# Refining a Nanobody Against an Invasion Protein

Target, an invasion protein from Hyphomicrobiales: MKHLTSPTVLLALICAGSAFAQAQRSPAAAQGQQRPAAAAPAPGGVSQPDNTTATYGDWTHRCQQGVGTRICEVVQTLQVQGQQGPVALVAVGRPVKTEPYKLVVQVAPNVTLGPNAGVRVALGEKDEGTLAAFSRCIPGGCFAEVSMSEDLLKRWRGYSDGGQLRFQDAANRPVTLPFSFRGFQAAAEALAREP

Starting binder, a nanobody, with both chains numbered sequentially: QVQLVESGGSLVQPGGSLRLSCAASGRITSNYIMGWFRQAPGKEREFVAAIFWGSGSTNYADSAKGRFTLSRDNTKNTVYLQMNSLKPDDTAVYYCAAFDYFSGLDPSPRKIYWGQGTQVTVSS

Folding the sequences together gives this model.
């Protein structure tokens, strides 16, 4: 018999799973844009809430149900004085334990693009940094990505000073945005314990 | 924004085979996970199989292992579910799903995109 979480699920839907609480869930139920023949709860049936967050210093560990798996990441958003809302994001995650970690950076859309354009992610001022190449841009910004080796992850977990994001704006001028490693070790340990 | 269109659902006899296709419109990046779910009448939707777009790695539900194979074509933004040795219990509407696990600065939970479904019926 299938796990019930969810008729309901929930939660708020359901809840219901919480069906209970989750009678309500049925109308907004199973996530997605599907035109219902029947609104069904999202698959995946675990006891944990569909979305969770925990803060570790300047990093947030957050998880949600994806396609067949629970997806977790640790993220930090960056603010710049005089700007409304965050202007950049640094994220580390993997979809499951058997996949490699990936480092993702989102910055403002006014950047230099082209082959090999990206964001250098550095541990302090003297570090050359790891190049995360731009992979796509949307109105909210451009995303840079690179696979995160186990050695690089170990360096990050042991680092206690500030980091830097380095890239070029649309006028080819260098931009440096500081980010924090405060709490990264604890956030990364939480991420590593996810299945 | 991603839209998904399934095709290939049909009536087949037990022991038969079908290949389902799901074509995605829009850009599918290496961070996407695409896959298949199914829902039989009166039952909850259940996971069948998923593929990690970047690595090509696949994950299968126990009910699919050994009989179903998921593959992708990067140039067509399409996933395929090859279903062999079909049983009456495989009768269901099969739904394609897609999920970008890095969605950026938006604090909302990331959206799972769903197709409209394709009917598979296994009966003699």
């Amino acid at each position: 018999m299938k796990h019930l979480t969810s008729p309901t699920v929930l939660l708020a839907l359901i809840c219901a799973g919480s069906a209970f609480a989750q009678a309500q869930r049925s109308p907004a139920a199973a996530q997605g844009q599907q035109r219902p023949a029947a609104a069904a709860p999202a698959p995946g049936g675990v006891s944990q809430p569909d979305n969770t967050t925990a803060t570790y210093g300047d990093w947030t560990h957050r998880c949600q149900q994806g396609v067949g798996t629970r997806i977790c990441e640790v993220v930090q958003t960056l603010q710049v004085q005089g700007q409304q809302g965050p202007v950049a994001l640094v994220a580390v995650g993997r979809p499951v334990k058997t996949e490699p970690y990936k480092l993702v950076v989102q910055v403002a859309p006014n950047v230099t693009l082209g082959p090999n354009a990206g964001v250098r992610v550095a541990l302090g001022e003297k570090d050359e940094g790891t190049l995360a190449a731009f992979s796509r841009c949307i109105p909210g910004g451009c995303f840079a990505e690179v696979s995160m080796s186990e050695d690089l992850l170990k360096r990050w977990r042991g680092y206690s000073d500030g980091g830097q994001l380095r890239f070029q704006d649309a006028a080819n001028r260098p931009v440096t945005l500081p980010f924090s490693f405060r709490g990264f070790q604890a956030a990364a340990e939480a991420l590593a314990r996810e299945p | 924004q991603v839209q998904l269109v399934e095709s290939g659902g049909s009536l087949v006899q037990p022991g038969g085979s079908l290949r389902l296709s799901c074509a995605a419109s829009g850009r599918i990046t290496s961070n996407y996970i695409m896959g298949w779910f199914r829902q039989a009448p009166g039952k909850e939707r259940e996971f069948v199989a998923a593929i990690f777009w970047g690595s090509g790695s696949t994950n299968y539900a126990d009910s699919a292992k050994g009989r179903f194979t998921l593959s992708r074509d990067n140039t067509k933004n399409t996933v395929y579910l090859q279903m062999n040795s079909l049983k009456p219990d495989d009768t269901a509407v099969y739904y394609c799903a897609a999920f970008d696990y890095f969605s950026g600065l938006d604090p909302s939970p990331r959206k799972i995109y769903w197709g409209q479904g394709t009917q598979v019926t296994v009966s003699s």

Every structure and every change in binding described here was computed rather than measured, and any of them may be mistaken.

## CDR2, facing E99

Note on S to L at position 55, in CDR2: predicted binding went down. The starting design therefore remained the incumbent. The binder's S55 had hydrogen-bonded to the target's E99, whereas L55 only packed against it. A likely reason is that leucine's nonpolar side chain cannot hydrogen-bond to a charged glutamate. The pose also shifted, bringing the binder's Y101 against the target's R94, but that new contact did not rescue the candidate.

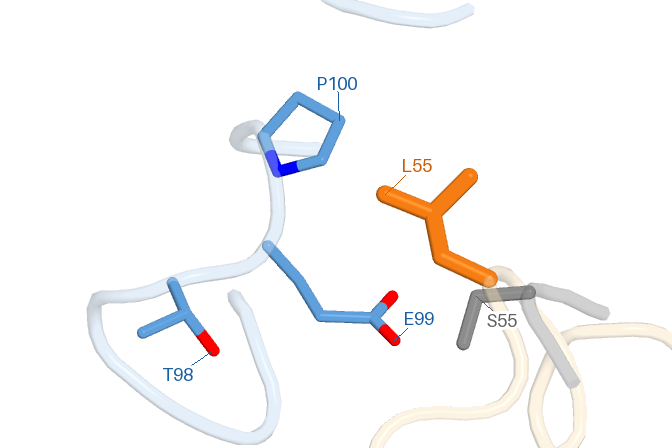
S to L at position 55, with the old side chain in gray, the new one in orange, and the target's T98, E99 and P100 in blue. Only one of the repeated predictions is pictured each time, with dashes for its possible hydrogen bonds; a bond that most other predictions lack is treated as absent in the text.

## The CDR3 loop

Entry type: variant. Change: S to R at position 103, in CDR3. Predicted verdict: stabilizing for binding. This candidate became the incumbent. The binder's S103 had made only slight contact with the target's R62 and F143. R103 packed along R62 and Q64, even though it sat near the like charge of R62. The longer side chain probably helped by covering more of the target. In the shifted pose, the backbone of the binder's Y101 also hydrogen-bonded to Q64, and I112 reached V67, while I33 let go of I71.

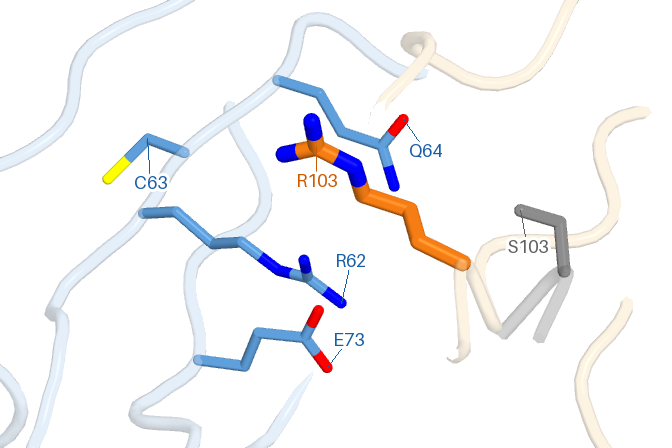
S to R at position 103, shown with the target's R62, C63, Q64 and E73.

The D to L variant at position 100, also in CDR3, showed reduced predicted binding to the target. The swap was dropped. The binder's D100 had formed a salt bridge with the target's R136, and L100 merely grazed that residue. The simplest inference is that leucine, having no charge, could not replace the attraction between aspartate and arginine. The binder's R110 also lost its packing on the target's Q64 as the pose shifted.

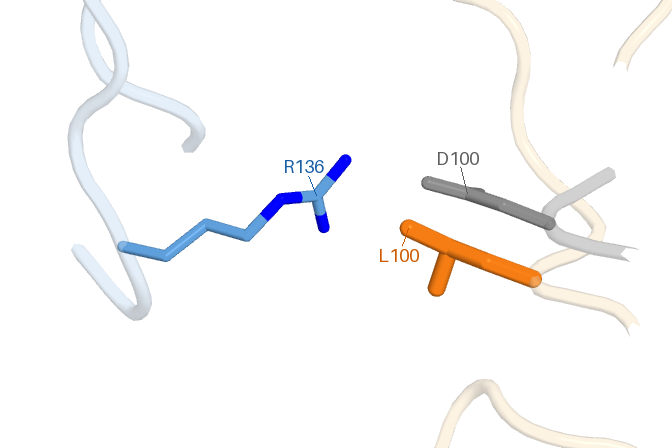
D to L at position 100, shown with the target's R136.

Note on P to L at position 109, near the end of CDR3: predicted binding went down. The incumbent stayed in place. The binder's P109 had packed on the target's N51, while L109 turned up against F143 instead. The pose shifted, I112 gained contact with G66, and the backbone hydrogen bond from the binder's Y101 to Q64 disappeared. That lost bond may have contributed, but the contacts do not settle why one packing partner served better than the other.

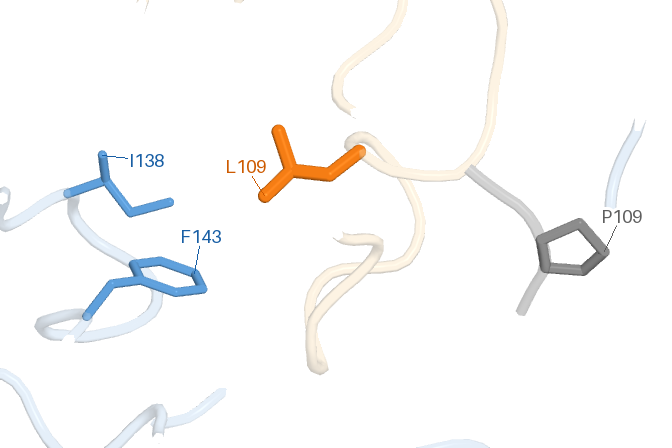
P to L at position 109, shown with the target's I138 and F143.

Entry type: variant. Change: F to R at position 102, in CDR3. Predicted verdict: stabilizing for binding. The swap was carried forward into a new incumbent. The binder's F102 had packed on the target's V104. R102 kept that contact, added F143, and formed a salt bridge with E73, though it also came near the positive charge of R62. The new pairing of opposite charges plausibly outweighed that repulsion.

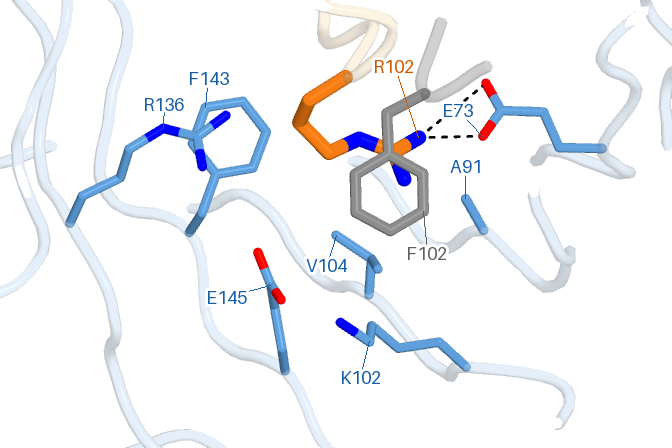
F to R at position 102, shown with the target's E73, A91, K102, V104, R136, F143 and E145.

## CDR2 and CDR3 around V67 and G68

The N to S variant at position 59, in CDR2, showed essentially unchanged predicted binding to the target. The incumbent was kept. The side chain of the binder's N59 had hydrogen-bonded to the backbone of the target's G68, and S59 held no lasting contact, perhaps because serine is shorter. The binder's F47 and I112 also lost their packing on V67. The contacts do not explain why these losses cost so little.

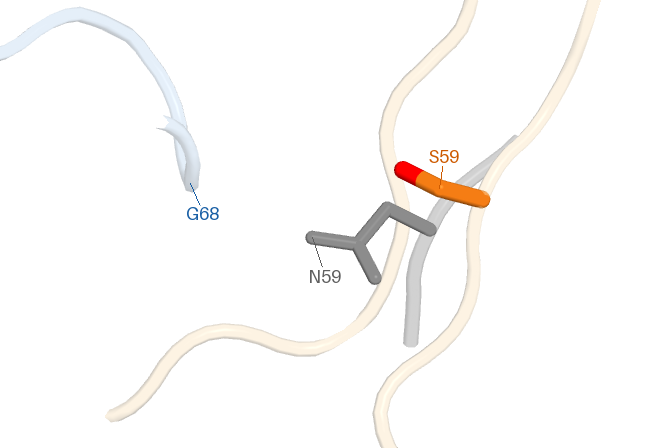
N to S at position 59, shown with the target's G68.

Note on F to V at position 99, in CDR3: predicted binding went up. This candidate became the incumbent. The binder's F99 had packed on the target's Q64, G66, V67 and I71, and V99 kept only V67 and I71. Elsewhere, N31 gained a hydrogen bond to K102, and I33 packed on P95 and V96. In exchange, Y101 lost its backbone hydrogen bond to Q64, and R102 lost its salt bridge with E73. The smaller side chain may have let the binder settle into a better overall pose.

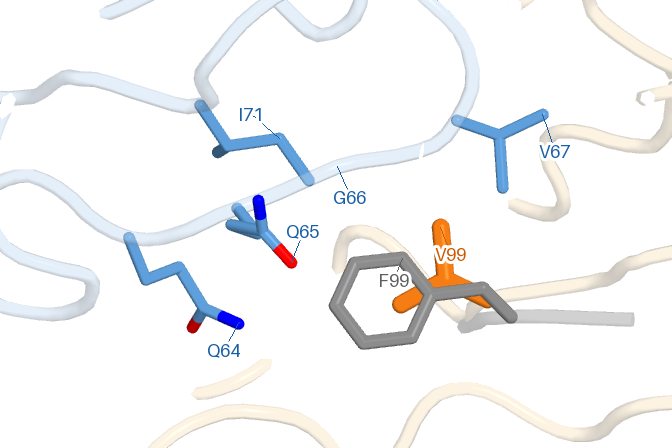
F to V at position 99, shown with the target's Q64, Q65, G66, V67 and I71.

Entry type: variant. Change: S to D at position 57, in CDR2. Predicted verdict: strongly destabilizing for binding. The incumbent was unchanged. The binder's S57 had lightly touched the target's T98 and E99, but D57 placed a negative charge close to E99, also negative. Repulsion between the two is the likely problem. N59 regained its hydrogen bond to the backbone of G68 and F52 reached V96, yet N31 lost K102, and I33 lost P95 and V96.

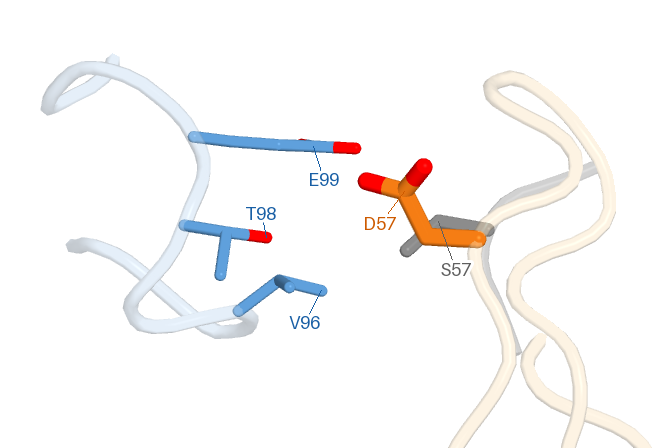
S to D at position 57, shown with the target's V96, T98 and E99.

The V to W variant at position 99, in CDR3, showed greatly reduced predicted binding to the target. The swap was not kept. The binder's V99 had packed on the target's V67 and I71. With W99, the modelling gave no reliable placement of the binder, so there are no new contacts to interpret. Tryptophan's bulk may simply be too much for this spot.

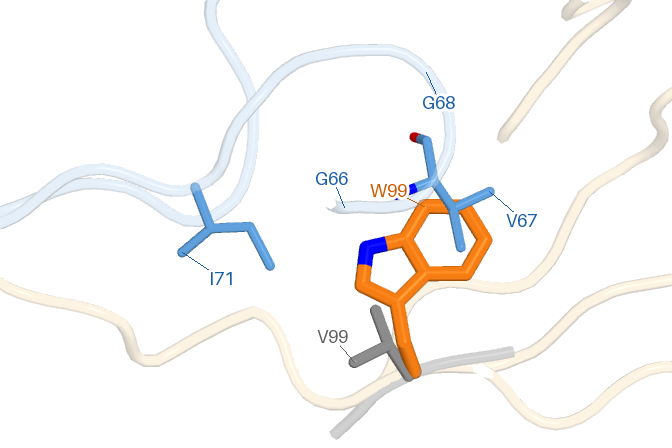
V to W at position 99, laid onto the earlier design's pose, with the target's G66, V67, G68 and I71.

## CDR3 beside R62, and CDR1

Note on G to A at position 104, in CDR3: predicted binding went down sharply. The incumbent held. The backbone of the binder's G104 had hydrogen-bonded to the target's R62. A104 lost that bond and only brushed Q106, I138 and G140. R103 gained a salt bridge with E73 and L105 reached V87, but N31 lost K102, R45 lost P43, and R103 lost its packing on R62. Even one added methyl group may be poorly tolerated here.

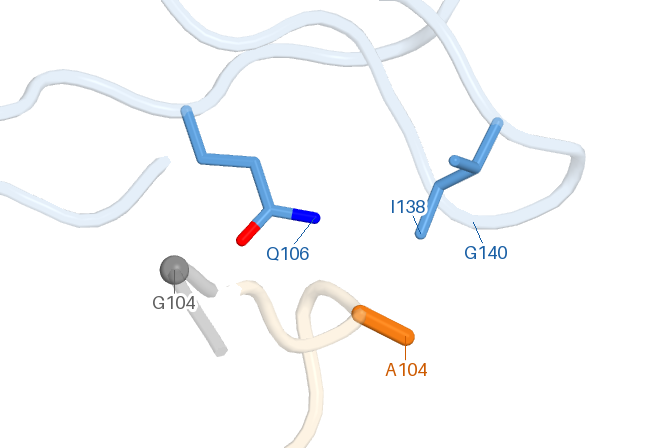
G to A at position 104, shown with the target's Q106, I138 and G140.

Entry type: variant. Change: G to K at position 35, in CDR1. Predicted verdict: strongly destabilizing for binding. The swap was left behind. The binder's G35 had sat lightly against the target's V67. No trustworthy pose emerged for K35, so its contacts cannot be described. A long, charged side chain is probably a poor match for a small site beside a nonpolar valine.

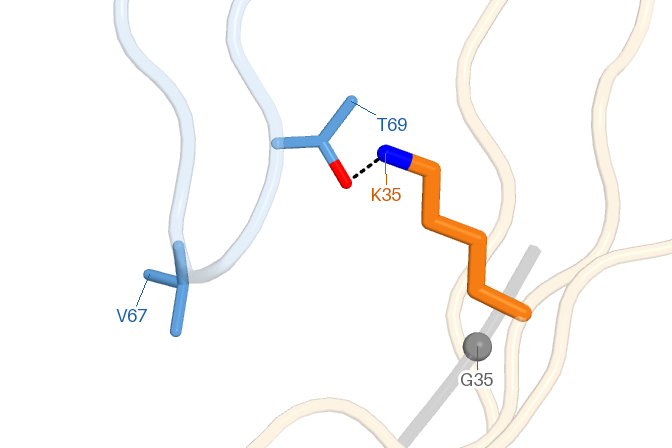
G to K at position 35, shown with the target's V67 and T69.

## The far end of CDR3

The L to Q variant at position 105 showed greatly reduced predicted binding to the target. The incumbent remained. The binder's L105 had packed on the target's T77, P86, A88, L89 and Q106. Q105 kept only P86, along with the backbone hydrogen bond to Q106. Glutamine's polarity likely suits these mostly nonpolar neighbors less well. R103 gained packing on E73, but N31 lost K102, and I33 lost P95 and V96.

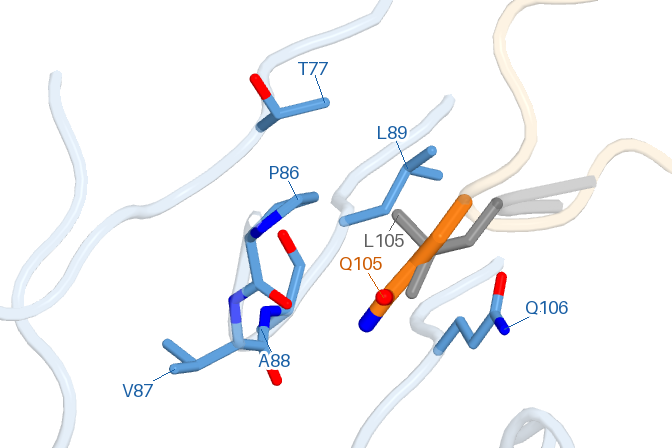
L to Q at position 105, shown with the target's T77, P86, V87, A88, L89 and Q106.

Note on P to N at position 109: predicted binding went down sharply. The incumbent was retained. The binder's P109 had again packed on the target's N51, and N109 only skimmed I138 and F143. Like the earlier leucine, asparagine gave up the contact with N51, which may be part of the reason. In the shifted pose, I33 lost V96, R45 lost P43, and the side chain of Y101 lost its hydrogen bond to the backbone of R94.

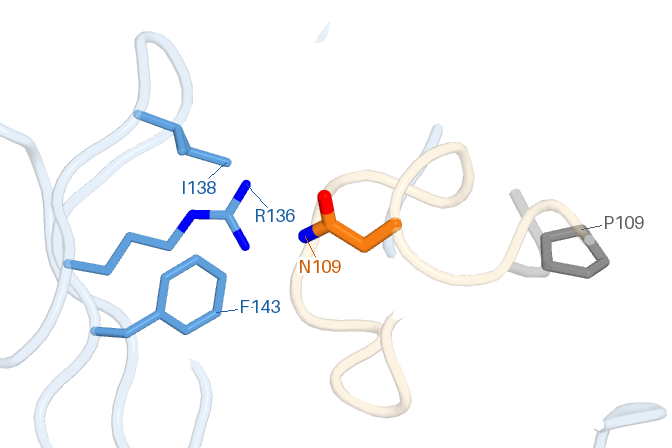
P to N at position 109, shown with the target's R136, I138 and F143.

Entry type: variant. Change: L to G at position 105. Predicted verdict: strongly destabilizing for binding. The incumbent kept its leucine. G105 barely met the target's Q106, losing both the binder's packing there and its backbone hydrogen bond. Glycine has no side chain to replace leucine's nonpolar contacts, which probably explains much of the drop. A new salt bridge from R103 to E73 did not compensate, and N31, I33 and R45 each lost a contact.

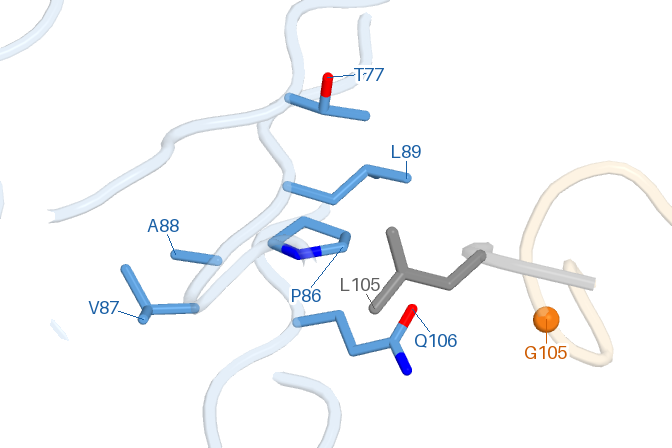
L to G at position 105, shown with the target's T77, P86, V87, A88, L89 and Q106.

The R to D variant at position 110 showed greatly reduced predicted binding to the target. The swap was rejected. The binder's R110 had formed a salt bridge with the target's E73, hydrogen-bonded to Q64 through both side chain and backbone, and packed on Q64 and I71. D110 kept only packing on Q64. Aspartate's negative charge cannot pair with E73, a likely cause of the loss. R103 gained a hydrogen bond to Q64, but I33 lost P95 and V96.

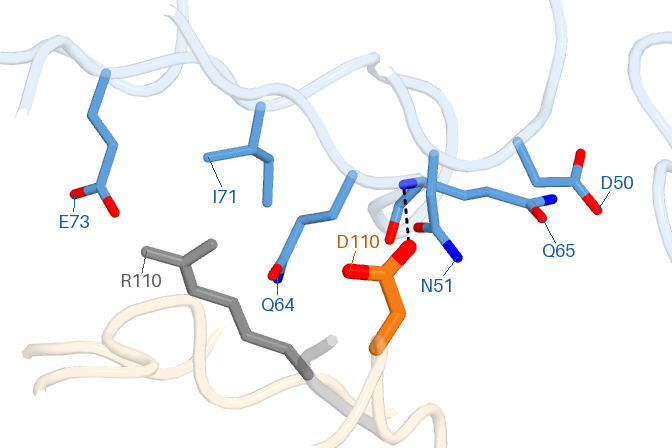
R to D at position 110, shown with the target's D50, N51, Q64, Q65, I71 and E73.

## The best design

The best design overall was the incumbent carrying S103R, F102R and F99V, with predicted binding far stronger than the start's.

Final binder: QVQLVESGGSLVQPGGSLRLSCAASGRITSNYIMGWFRQAPGKEREFVAAIFWGSGSTNYADSAKGRFTLSRDNTKNTVYLQMNSLKPDDTAVYYCAAVDYRRGLDPSPRKIYWGQGTQVTVSS

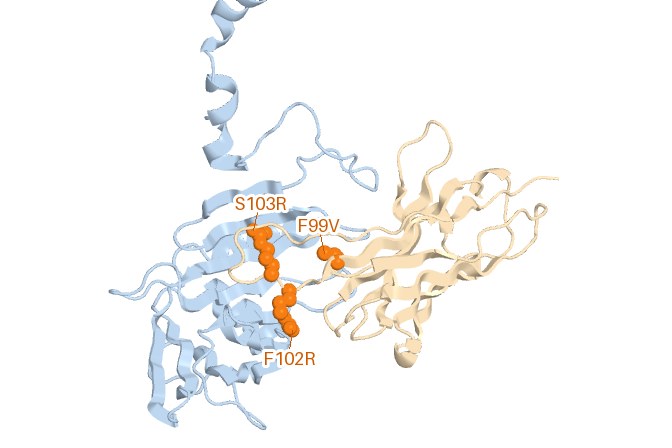
The whole final complex, with the target in pale blue, the binder in pale orange, and the side chains that differ from the start as orange spheres.

## What this target wants from a binder

The predictions favor a binder that leans on CDR3. Position 105 wants a leucine-like nonpolar side chain against the target's P86, A88 and L89; both polar glutamine and bare glycine fared much worse. Position 110 favors arginine, facing E73 and Q64, and position 100 favors aspartate, facing R136.

Arginine was also favored at 102 and 103. At 102, its acidic partner changed from E73 to E145 in the final pose, so the exact pairing is less certain than the preference for positive charge. Position 99 favors modest, nonpolar valine over phenylalanine, and tryptophan looks too large.

Glycine at 35 and 104 and proline at 109 are best left alone, although the reasons are less clear. In CDR2, serine suits position 55 near E99, a negative charge at 57 should be avoided, and position 59 appears to tolerate serine. Because many swaps also shifted the pose, no single contact should be given full credit for an outcome.